User: The target is a DUF1415 domain-containing protein from Alteromonadaceae, possibly just one domain of it, paired with a 63-residue minibinder.

Target: MNYIPPTPACEDVKRWLDTMVIGHNFCPFARFVRDQQRIRYVDIASDDMAEVLTGLRAEFDHLDETPKTSTTLVVLPLGWQDFEDYLLLVDVAQQSLEHWGYEGCYQLASFHPDYLFDGEPSGAASHFTNRAPHPVIHIIREAEMEQALAHHADPESIPQTNIETAESLGKKALQAQLDACKHRD

Starting binder: SLTEEEREELEETVEELDERVRELRRKVRRLKKEGENPEEYEEAKEEKKKVFIQIGKILLKLS

Where is the site?

Advisor: It spans helical target residues, including Met49, Leu53, Asp85, Leu88 and Trp100, and loop residues such as Asp47, Asp48, Trp80 and Asp82. The complexes are computer models, so every structure and outcome here is predicted, not measured.

User: What does the first round, binder Leu60 to Arg, do?

Advisor: It ranks level with the parent sequence, the best design so far. Arginine keeps leucine's helix 2 contacts with target Gln95 and Ser96 and adds His99, without evident benefit.

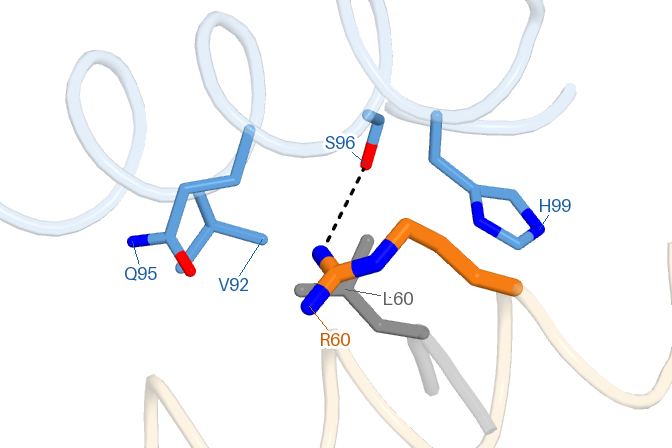
Leu60 to Arg near target Gln95, Ser96 and His99, with the old side chain gray, the new orange and the target blue. Each close-up shows one of several predicted models, with close polar atoms joined by dashes; the description keeps to bonds found in a majority of the models.

User: And Leu59 to Phe?

Advisor: The predicted effect is neutral. This helix 2 position still meets target Ala50 and Leu53 but swaps Met49 for Trp100, plausibly an even hydrophobic trade.

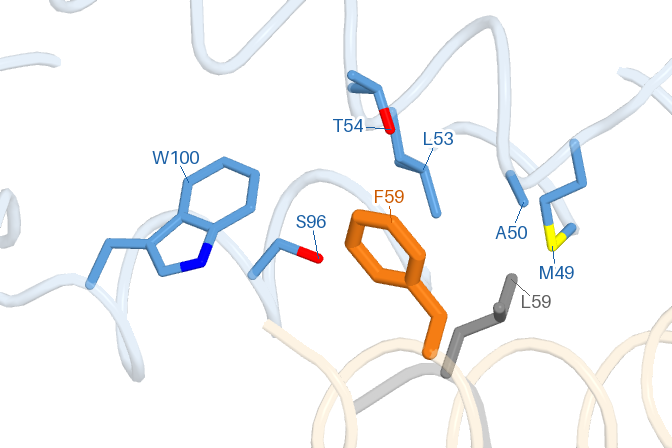
Leu59 to Phe near target Met49, Ala50, Leu53 and Trp100.

User: What about Phe52 to Val?

Advisor: That is a large predicted loss. From helix 2, phenylalanine rests against target Met49, Trp80, Asp85 and Leu88. With valine the binder cannot be placed reliably, perhaps because the short side chain leaves this mostly hydrophobic patch unfilled.

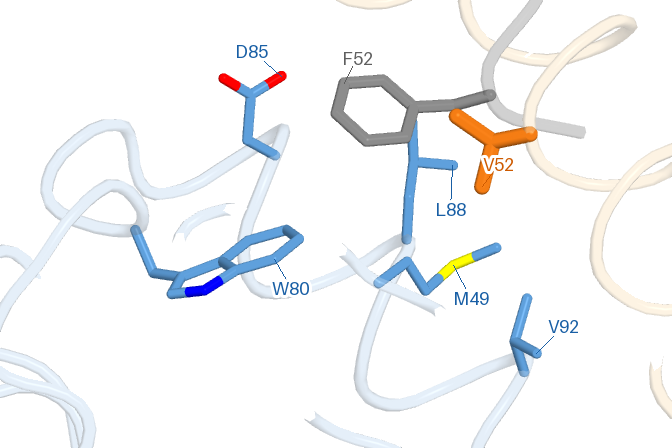
Phe52 to Val near target Met49, Trp80, Asp85 and Leu88.

User: Arg22 to Ile, Arg25 to Val and Lys49 to Tyr together?

Advisor: They rank far worse, with no dependable placement. In the parent sequence, Arg22 has no steady contact and Lys49 touches target Leu88. Arg25, on helix 1, hydrogen-bonds to the backbone of target Asp47 and Gly79 and forms a salt bridge with Asp85. Valine can do neither, though blame cannot be assigned to one mutation.

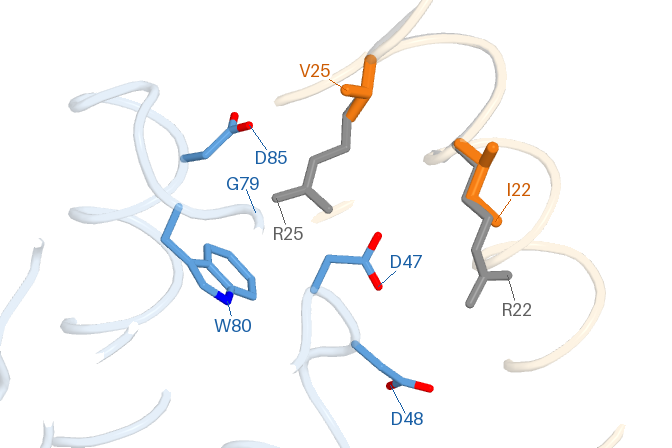
Arg25 to Val and Arg22 to Ile, overlaid on the earlier pose, near target Asp47, Gly79 and Asp85.

User: How about Lys48 to Glu, Ile53 to Asp and Leu59 to Val?

Advisor: This variant comes out far behind in the prediction, and its binding mode is uncertain. Glutamate replaces a lysine paired with target Asp82 and Asp85, aspartate puts charge where isoleucine meets Leu88, and valine shortens a hydrophobic contact. Any of these could contribute.

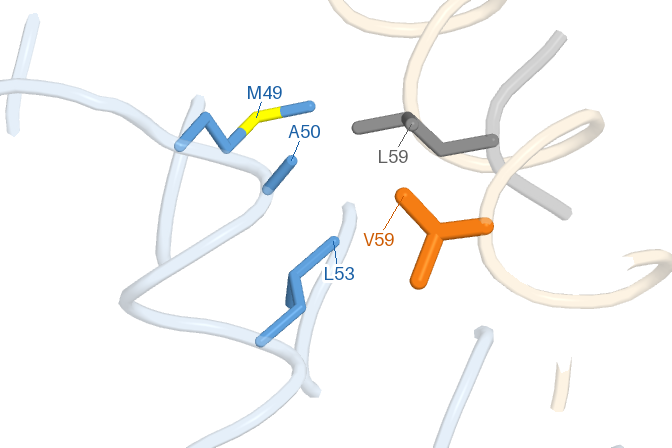
Leu59 to Val near target Met49, Ala50 and Leu53.

User: And Lys48 to Arg?

Advisor: The ranking hardly moves. Arginine keeps the salt bridges to target Asp82 and Asp85 and adds Glu84, so either positive side chain appears to suit this acidic patch.

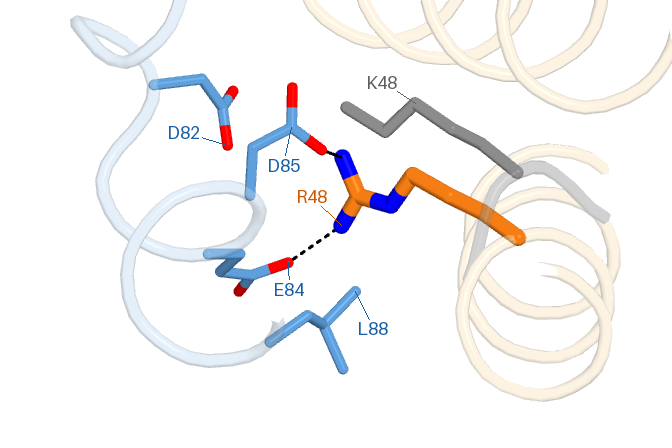
Lys48 to Arg near target Asp82, Glu84 and Asp85.

User: What does Lys49 to Tyr do alone?

Advisor: Its predicted effect is negative. Both side chains lie against target Leu88, and new contacts appear elsewhere, so the contacts do not explain the loss.

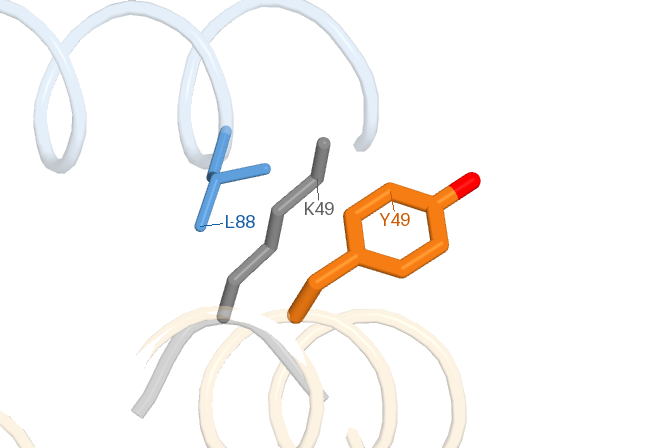
Lys49 to Tyr beside target Leu88.

User: Val14 to Ala?

Advisor: It is a tie in the prediction. Neither residue at this helix 1 position steadily touches the target, although binder Arg22 gains a salt bridge with target Asp47.

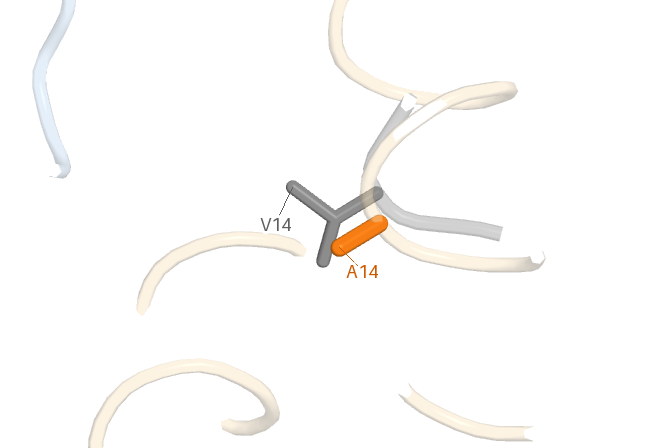
Val14 to Ala, with no target residue close enough to draw.

User: What about Arg25 to Ile, Phe52 to Tyr and Leu59 to Tyr?

Advisor: The combination ranks worse. Binder Tyr52 keeps phenylalanine's contacts, and Tyr59 trades target Met49 for Trp100 and hydrogen bonds to Thr54. Ile25 loses all of arginine's contacts, a plausible cause that this round cannot isolate.

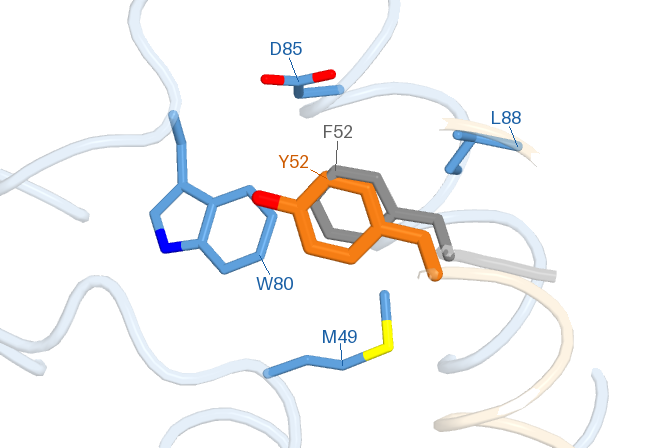
Phe52 to Tyr near target Met49, Trp80, Asp85 and Leu88.

User: And Phe52 to Leu?

Advisor: It brings a predicted gain and becomes the parent sequence. Leucine keeps target Trp80, Asp85 and Leu88, while binder Ile55 takes over Met49. Binder Leu60 shifts from target Ser96 to Val92, and Lys49 leaves Leu88. Leucine may let the helix settle more snugly than a ring does, while reaching farther than valine.

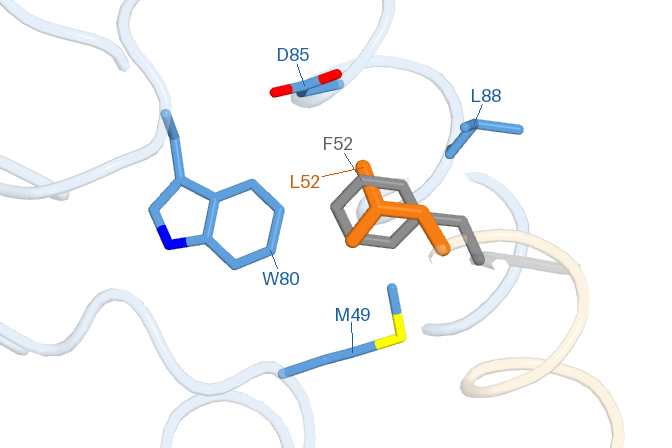
Phe52 to Leu near target Met49, Trp80, Asp85 and Leu88.

User: How does Gly56 to Arg fare?

Advisor: The predicted effect is strongly negative. This helix 2 glycine only grazes target Met49 and Val92. Arginine contacts Val92 and forms a salt bridge with Asp91, but binder Leu60 loses Val92. The bulk probably crowds a spot where the helices approach closely.

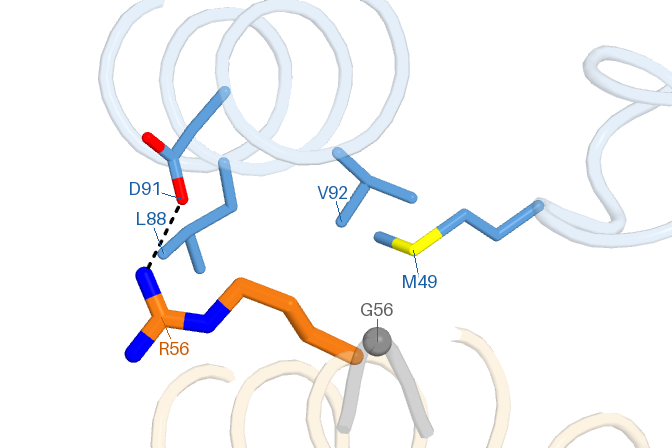
Gly56 to Arg near target Met49, Asp91 and Val92.

User: Lys45 to Arg?

Advisor: It ranks about the same. On helix 2, lysine now just brushes target Asp82, whereas arginine pairs with Asp82 and Glu84. Exposed salt bridges often add little, because water competes for the charges.

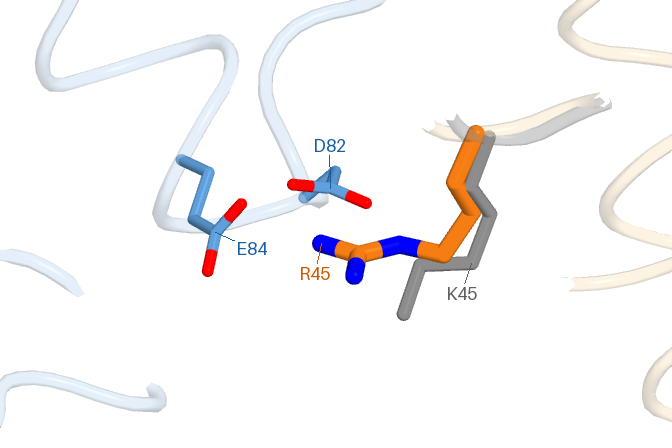
Lys45 to Arg near target Asp82 and Glu84.

User: And Ser63 to Ala?

Advisor: There is no real predicted change. The binder's terminal serine only skims target His99 and Trp100. Alanine rests against His99, while binder Leu52 loses target Trp80 and Arg25 loosens against Gly79.

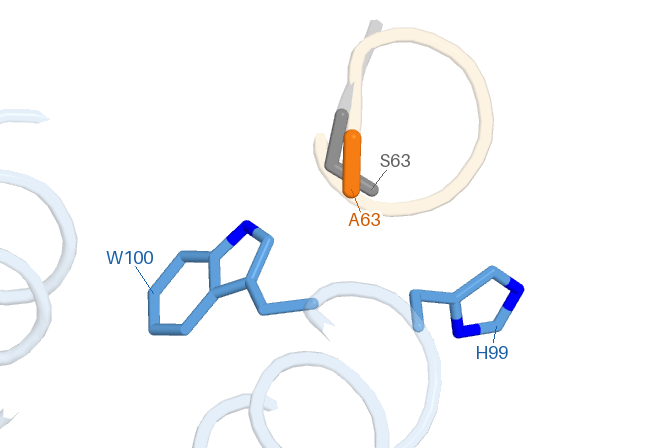
Ser63 to Ala near target His99 and Trp100.

User: What about Ser63 to Gln?

Advisor: Glutamine comes out ahead in the prediction and is carried forward. It lies against target His99 and Trp100 and hydrogen-bonds to Ser96 and Trp100, with a backbone hydrogen bond to His99. Its length and amide seem to engage a surface that serine scarcely reaches.

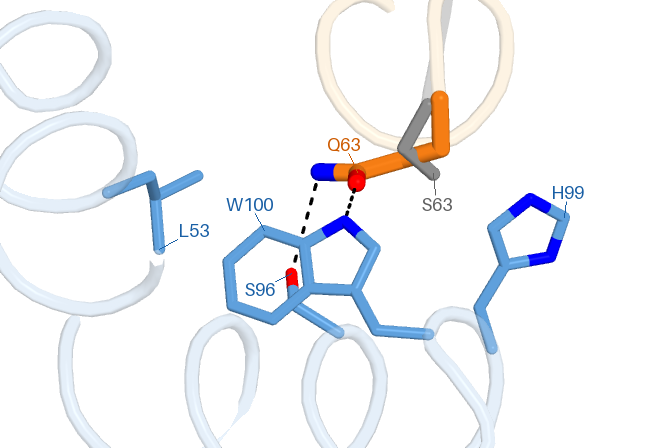
Ser63 to Gln near target Ser96, His99 and Trp100.

User: Leu52 to Thr?

Advisor: That is a predicted loss. Threonine retains target Leu88 but gives up Trp80 and Asp85, and binder Arg25 exchanges its Gly79 hydrogen bond for a salt bridge with Asp47. Like valine, threonine is probably too short here.

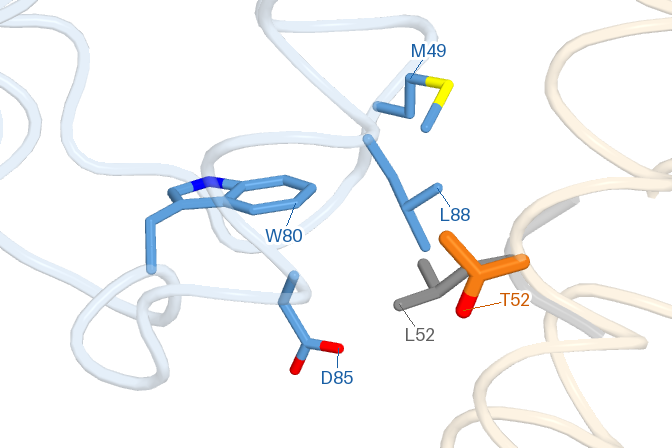
Leu52 to Thr near target Trp80, Asp85 and Leu88.

User: How about Glu4 to Pro, Lys50 to Gln and Gln63 to Ala?

Advisor: Together they come out behind in the prediction. Binder positions 4 and 50 make no steady target contact before or after, while Ala63 loses glutamine's hydrogen bonds. That fits the earlier rounds at position 63, though the other mutations might affect the fold.

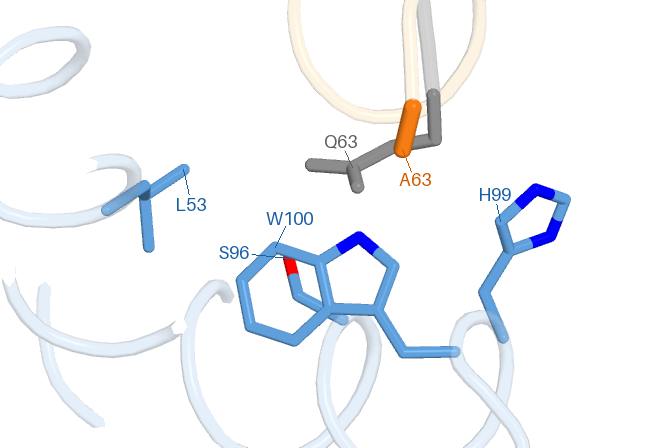
Gln63 to Ala near target Ser96, His99 and Trp100.

User: And Asp18 to Thr, Lys27 to Ile and Lys45 to Arg?

Advisor: This set ranks better and becomes the parent sequence. On helix 1, Asp18 sits close to the equally negative target Asp48, whereas neutral threonine nestles against it. Position 27 stays out of contact, Arg45 pairs with target Asp82 and Glu84, and Gln63 loses its hydrogen bond to Trp100. Since Arg45 alone was neutral earlier, relieved repulsion is a reasonable explanation, but Thr18 is never tried separately.

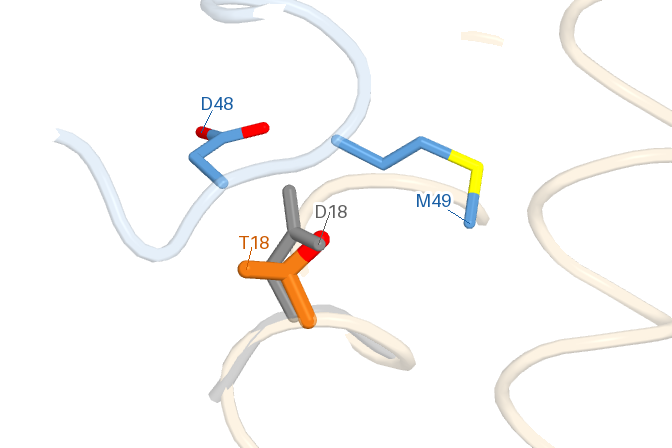
Asp18 to Thr near target Asp48 and Met49.

User: Which design is best overall?

Advisor: That last one, carrying Thr18, Ile27, Arg45, Leu52 and Gln63. It ranks far better than the start, and its interface is predicted with confidence.

Final binder: SLTEEEREELEETVEELTERVRELRRIVRRLKKEGENPEEYEEAREEKKKVLIQIGKILLKLQ

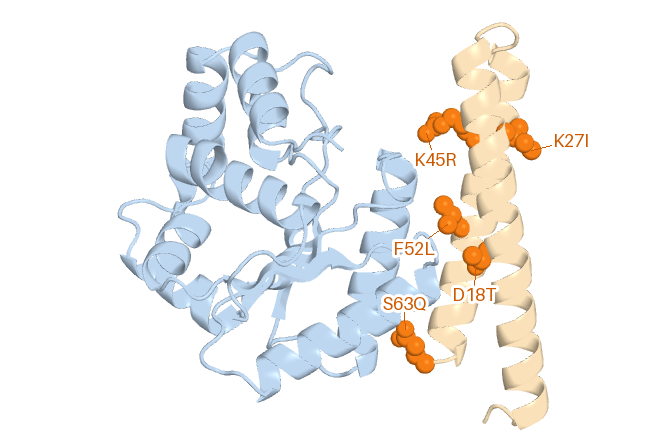
The final complex, with the target pale blue, the binder pale orange and the changed side chains as orange spheres.

User: What does this target want from a binder?

Advisor: The predictions favor a hydrophobic center flanked by positive charge. Leucine does best among the residues tried at binder position 52, facing target Trp80 and Leu88. Binder Ile53, Ile55 and Leu59 cover target Leu88, Met49 and Leu53, with glycine preferred over arginine at 56.

Around this, they favor keeping Arg25 and lysine or arginine at 48 for the target's acidic residues, supported in the model by Arg22 and Arg45. Glutamine at 63 suits target Ser96 and Trp100, and a neutral residue at 18 may suit Asp48.

They disfavor short, branched side chains at 52, tyrosine at 49 and bulk at 56. Combinations that remove Arg25 or put acids at 48 and 53 also fare poorly, and extra contacts alone do not ensure a predicted gain.